User: The target is a bacterial cytidine deaminase: MMSECGGEELEKIKKMAHAPYSGHRVGACLITQDGKEYFGFNIENASYSLTICAERVAFVHALLNGERNFKRIYVTDFPCGACLQFMAEFVQDDFEIVVVKDGEEKRFKFRELYPHPFRL

The starting design is a 94-residue minibinder: MSVYKKIVDEAILFKLSLFEIDQVAYHLAKHRARQNGVDLDDEDFVKLVQKVNELEEKYRGKDLSPEDKREIVREHLEIFIEVFGVDRDLFFGN

How does it sit?

Reply: All structures and binding outcomes here are computed, not measured. The binder's first helix meets the target at Ser47 to Ser49. Its second runs from target Tyr48 across the loop spanning Asp77 to Cys80. Its third lies along target Phe78, Phe108 and Leu113, reaching toward the tail around His116.

User: With leucine in place of Glu56, in the binder's third helix, is the candidate tighter or looser?

Reply: Neither; predicted affinity matches the start, which remains the incumbent. Glutamate hydrogen-bonds to and packs against target Tyr114, whereas leucine only grazes Phe118. Binder Leu18 and Arg60 gain contacts with the tail, perhaps offsetting this and other losses along the helix.

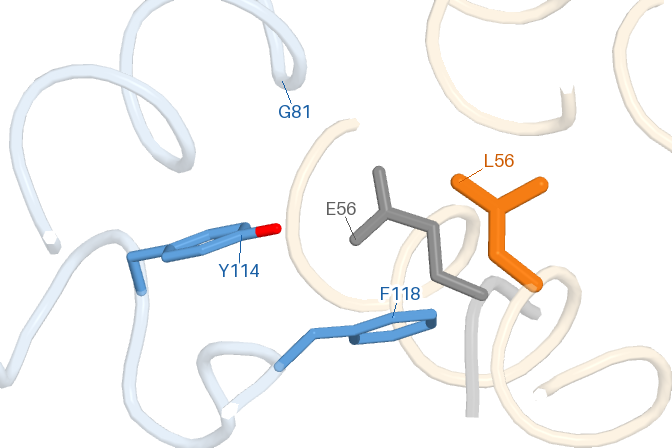
Leucine (orange) in place of binder Glu56 (gray), with target Gly81, Tyr114 and Phe118 (blue). Only one of the repeated predictions is pictured each time, with dashes for its possible hydrogen bonds; a bond that most other predictions lack is treated as absent in the text.

User: In which direction does isoleucine in place of Glu56 push binding?

Reply: Nowhere; the prediction stays put. Isoleucine makes no lasting target contact, which suggests that the bond to Tyr114 is dispensable.

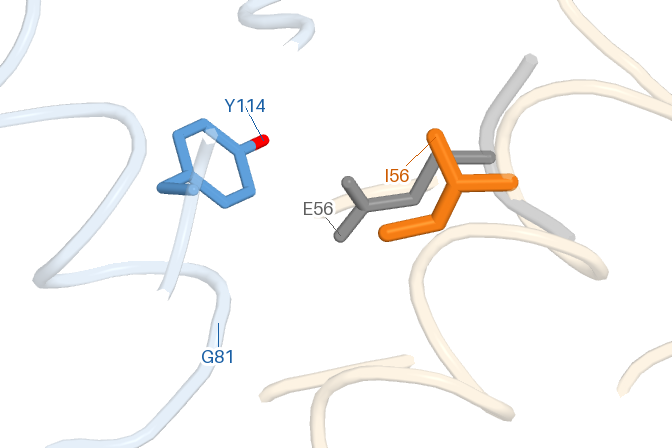
Isoleucine in place of binder Glu56, with target Gly81 and Tyr114.

User: True or false: histidine in place of Gln50, in the same helix, strengthens binding.

Reply: True, predicted binding improves, and this candidate becomes the incumbent. Both side chains hydrogen-bond to the backbone of target Glu112, so the contacts don't explain the gain.

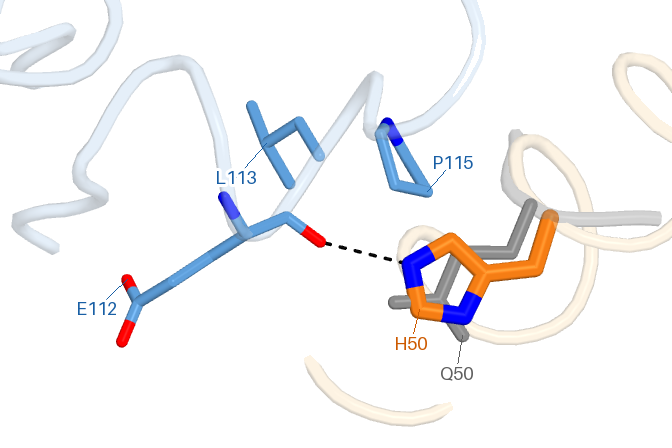
Histidine in place of binder Gln50, with target Glu112, Leu113 and Pro115.

User: Does tyrosine in place of Phe45, also in the third helix, make a tighter or looser binder?

Reply: Tighter, as modelled, so the incumbent now carries His50 and Tyr45. The ring still packs against target Phe78, Pro79 and Leu113, and its new hydroxyl hydrogen-bonds to the Pro79 backbone. Adding a bond while preserving the packing probably explains the gain. Binder Arg34 also stops crowding the similarly charged target Lys101.

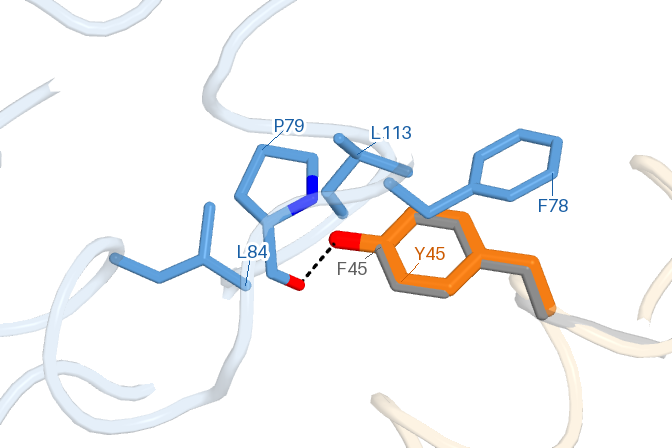
Tyrosine in place of binder Phe45, with target Phe78, Pro79, Leu84 and Leu113.

User: Which way does serine in place of Asp42, early in that helix, move binding?

Reply: Predicted binding holds level, and aspartate stays. Serine rests against the same target residues, Phe78, Lys106 and Phe108, so the negative charge appears unnecessary.

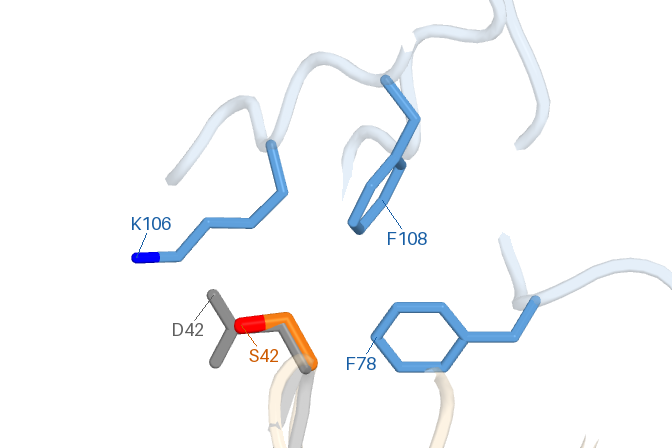
Serine in place of binder Asp42, with target Phe78, Lys106 and Phe108.

User: True or false: methionine in place of Tyr26, in the second helix, strengthens binding.

Reply: False; predicted binding gets much weaker. Tyrosine hydrogen-bonds to the backbone of target Phe78 and packs against Pro79 and Cys80. Methionine keeps only Cys80, probably because it offers neither a broad ring nor a hydroxyl. Binder Arg34 also ends up near target Lys101 again.

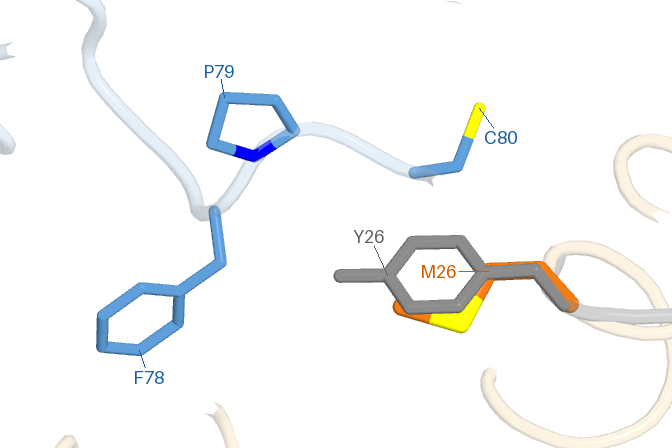
Methionine in place of binder Tyr26, with target Phe78, Pro79 and Cys80.

User: Is leucine in place of Tyr45 tighter or looser than the incumbent?

Reply: Far looser, by the prediction. Leucine touches target Phe78 but gives up Leu113 and both the packing and the bond at Pro79. Nearby, binder Leu40 and Val49 lose packing too. Being hydrophobic is apparently insufficient without the ring's reach.

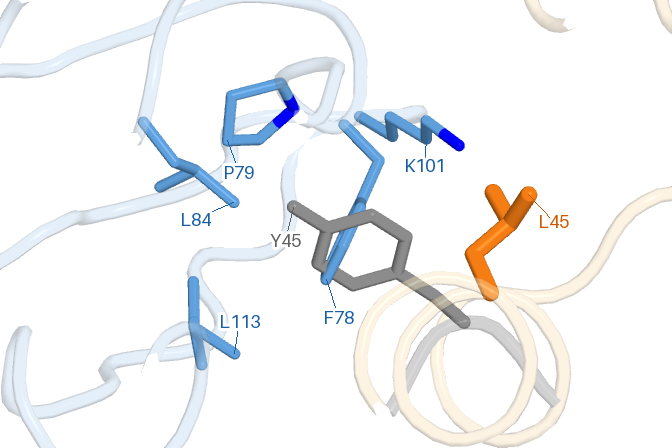
Leucine in place of binder Tyr45, with target Phe78, Pro79, Leu84, Lys101 and Leu113.

User: Where does isoleucine in place of Arg60, in the loop after the third helix, take binding?

Reply: Nowhere, in the model. The incumbent's arginine hydrogen-bonds to the backbone of target His116 and Pro117 and leans on Phe118. Isoleucine retains only the Phe118 packing, so those bonds seem to add little.

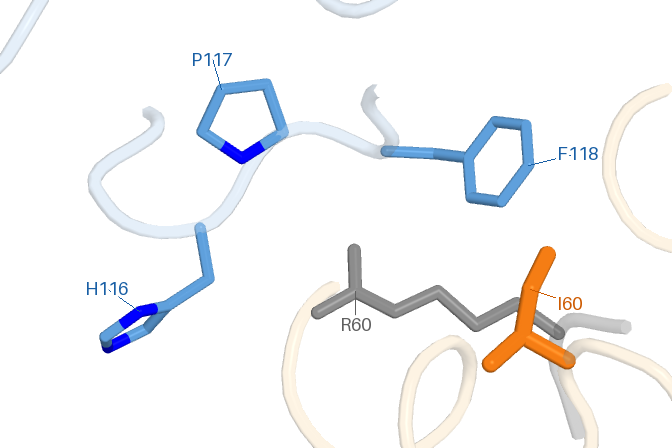
Isoleucine in place of binder Arg60, with target His116, Pro117 and Phe118.

User: True or false: glutamine in place of Asp41, in the loop before the third helix, improves binding.

Reply: False; binding is predicted to weaken. Either residue merely brushes target Phe78, so the contacts leave this unexplained. Aspartate often stabilizes the start of a helix, but that role is conjecture here.

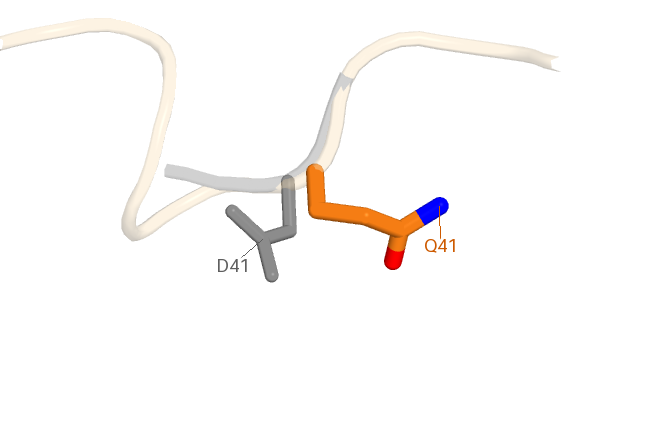
Glutamine in place of binder Asp41, with no target residue near enough to draw.

User: Tighter or looser with lysine in place of Tyr45?

Reply: The predicted binding is much looser. Lysine keeps contact with target Phe78 and forms a salt bridge with Asp77, but sits near the positive Lys101 and abandons Pro79 and Leu113. Binder Tyr26 also loses its backbone bond to the target. The salt bridge seems a poor trade for the ring's interactions.

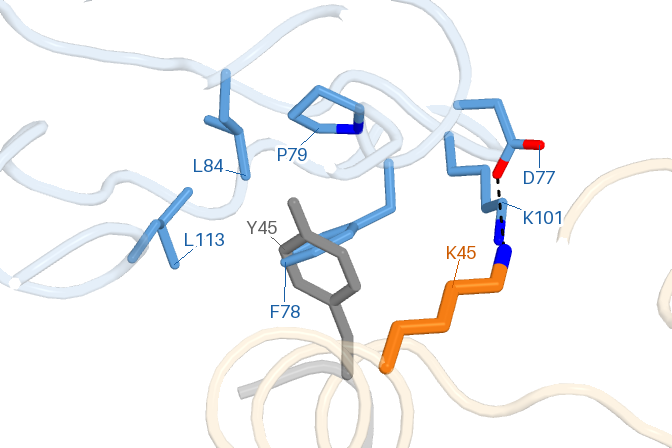
Lysine in place of binder Tyr45, with target Asp77, Phe78, Pro79, Leu84, Lys101 and Leu113.

User: In which direction does alanine in place of Glu10, in the first helix, push binding?

Reply: Downward, as computed. Glutamate hydrogen-bonds to target Ser47 and Ser49 and to the backbone of Tyr48 and Ser49. A carboxylate suits such a cluster of donors, while alanine's methyl group holds no stable contact.

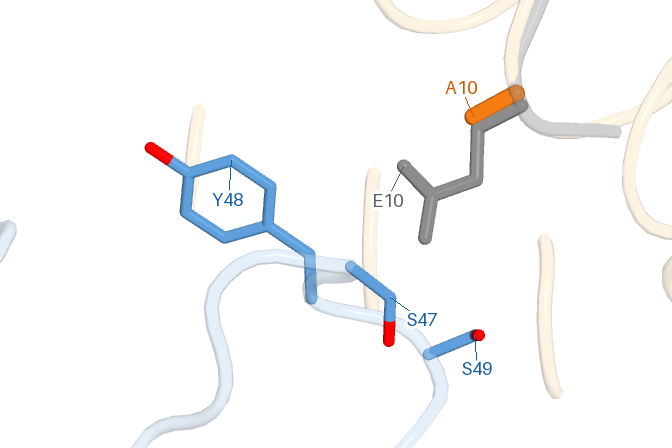
Alanine in place of binder Glu10, with target Ser47, Tyr48 and Ser49.

User: True or false: threonine in place of Glu10 strengthens binding.

Reply: False; expected binding falls. Threonine only skims the target serines, and new packing by binder Phe14 against Ser47 doesn't make up the difference. The position seems to need glutamate's length or charge, beyond simple polarity.

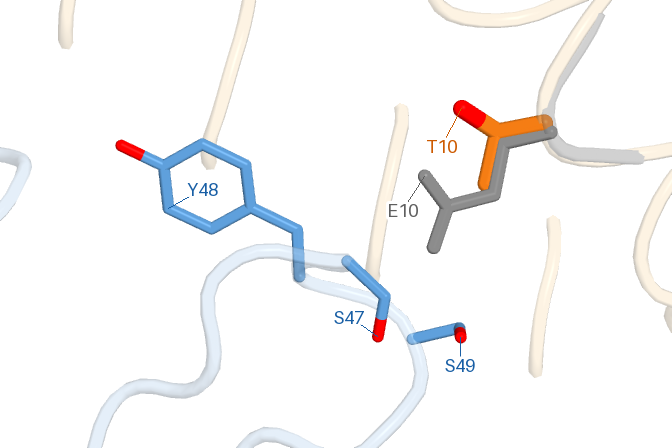
Threonine in place of binder Glu10, with target Ser47, Tyr48 and Ser49.

User: Does asparagine in place of Gln23, in the second helix, tighten or loosen binding?

Reply: It loosens predicted binding. Glutamine hydrogen-bonds to target Arg56 and the Thr51 backbone. Asparagine has the same amide on a chain one carbon shorter, and appears to fall short, making only glancing contacts. Binder Glu10 also loses its bond to the backbone of target Ser49.

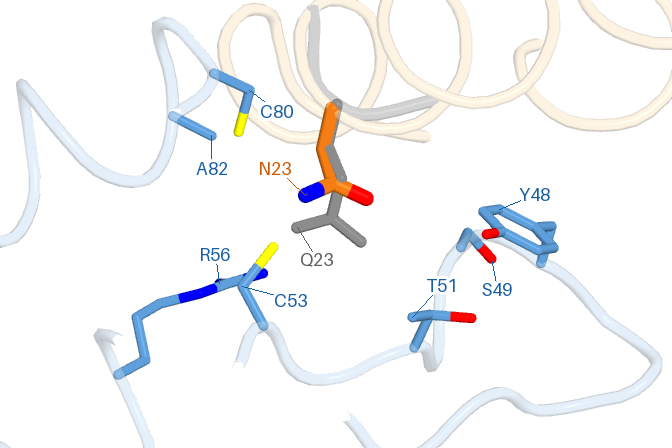
Asparagine in place of binder Gln23, with target Tyr48, Ser49, Thr51, Cys53, Arg56, Cys80 and Ala82.

User: Which way does binding go with arginine in place of Tyr26?

Reply: Sharply downward, in the prediction. Arginine can donate hydrogen bonds, yet it misses the target Phe78 backbone and Pro79, packing only against Cys80. The salt bridge from binder Asp39 to target Lys101 also disappears. A flexible, charged chain seems ill suited to this spot.

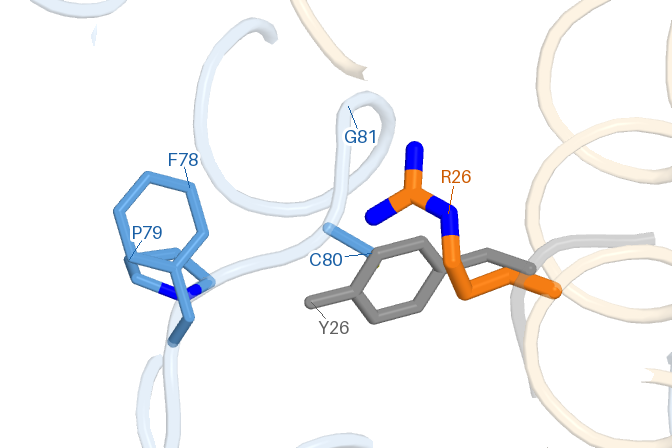
Arginine in place of binder Tyr26, with target Phe78, Pro79, Cys80 and Gly81.

User: True or false: histidine in place of Tyr26 strengthens binding.

Reply: False; modelled binding weakens, though less than with methionine or arginine. Histidine likewise keeps only target Cys80, and binder Asp42 replaces Asp39 as the partner of target Lys101. A flat ring may soften the loss, but this one seems too short to reach the Phe78 backbone.

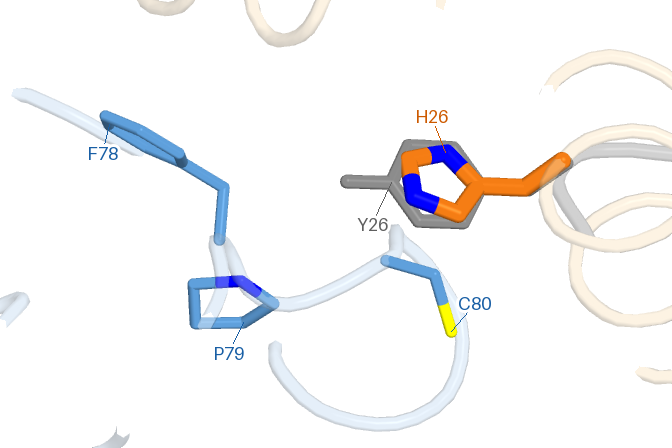
Histidine in place of binder Tyr26, with target Phe78, Pro79 and Cys80.

User: Is methionine in place of Tyr45 tighter or looser?

Reply: Much looser, as predicted. Like leucine, it holds target Phe78 but loses Pro79 and Leu113. Binder Tyr26 picks up a bond to the Pro79 backbone, without restoring binding. Every nonaromatic replacement tried here points to a need for the ring.

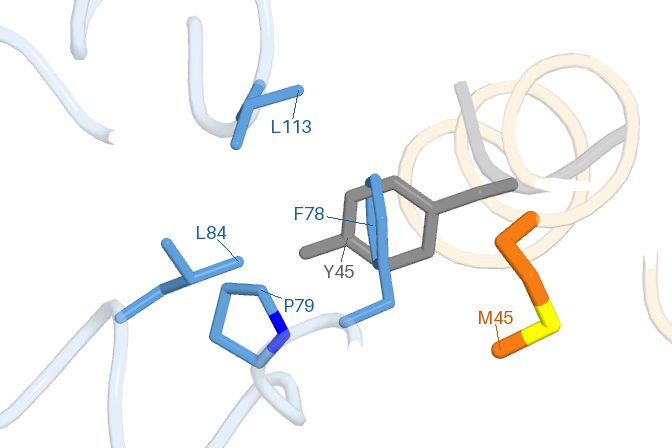
Methionine in place of binder Tyr45, with target Phe78, Pro79, Leu84 and Leu113.

User: In which direction does methionine in place of Leu28, in the second helix, move binding?

Reply: Neither way; computed binding is about the same, and leucine stays. Both pack against target Tyr48, whose ring seems to accept either hydrophobic shape.

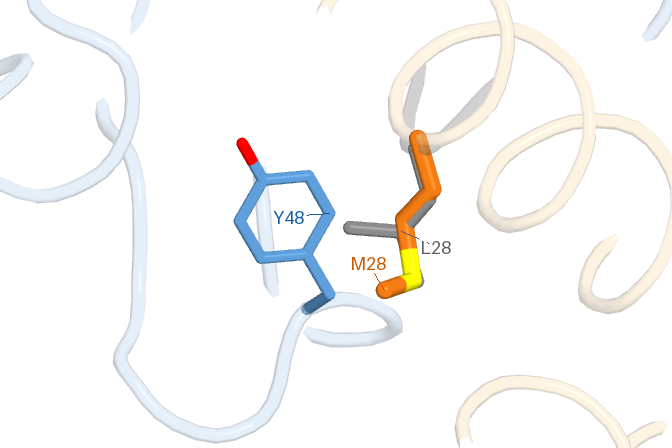
Methionine in place of binder Leu28, with target Tyr48.

User: True or false: methionine in place of Arg60 strengthens binding.

Reply: False; predicted binding is essentially unchanged, so arginine stays. Like isoleucine, methionine keeps the packing against target Phe118 and drops the backbone bonds at no apparent cost.

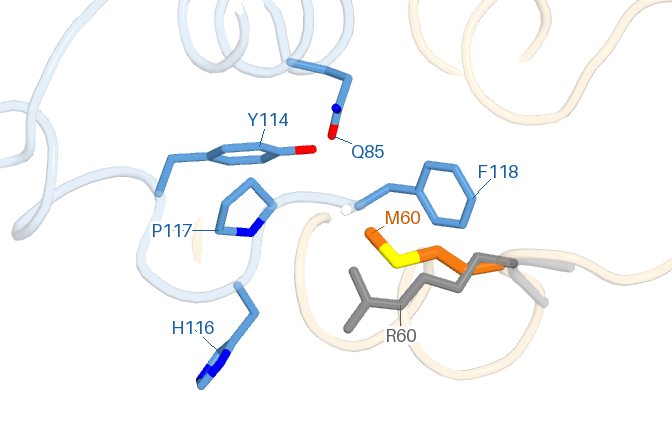
Methionine in place of binder Arg60, with target Gln85, Tyr114, His116, Pro117 and Phe118.

User: Which design comes out best overall?

Reply: The incumbent with two mutations, histidine in place of Gln50 and tyrosine in place of Phe45. It is predicted to bind far better than the start, with a confidently modelled interface.

Its sequence is: MSVYKKIVDEAILFKLSLFEIDQVAYHLAKHRARQNGVDLDDEDYVKLVHKVNELEEKYRGKDLSPEDKREIVREHLEIFIEVFGVDRDLFFGN

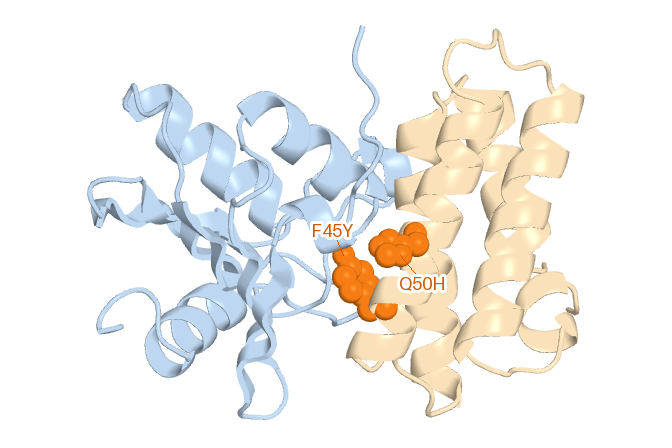
The final complex, with the target pale blue, the binder pale orange and the changed side chains as orange spheres.

User: What does this target want from a binder?

Reply: The predictions favor tyrosines at binder positions 26 and 45, each packing against the target's Phe78 to Cys80 loop and hydrogen-bonding to its backbone. They also favor long polar side chains: Glu10 for target Ser47 to Ser49, and Gln23 for target Thr51 and Arg56. Histidine is preferred to glutamine at binder position 50, and aspartate to glutamine at 41, for reasons the contacts don't reveal.

Binder positions 28, 42, 56 and 60 tolerate the replacements tried, with no predicted gain. The changes to avoid are shortening the side chains at 10 and 23 and, above all, exchanging either tyrosine for an aliphatic or positively charged residue.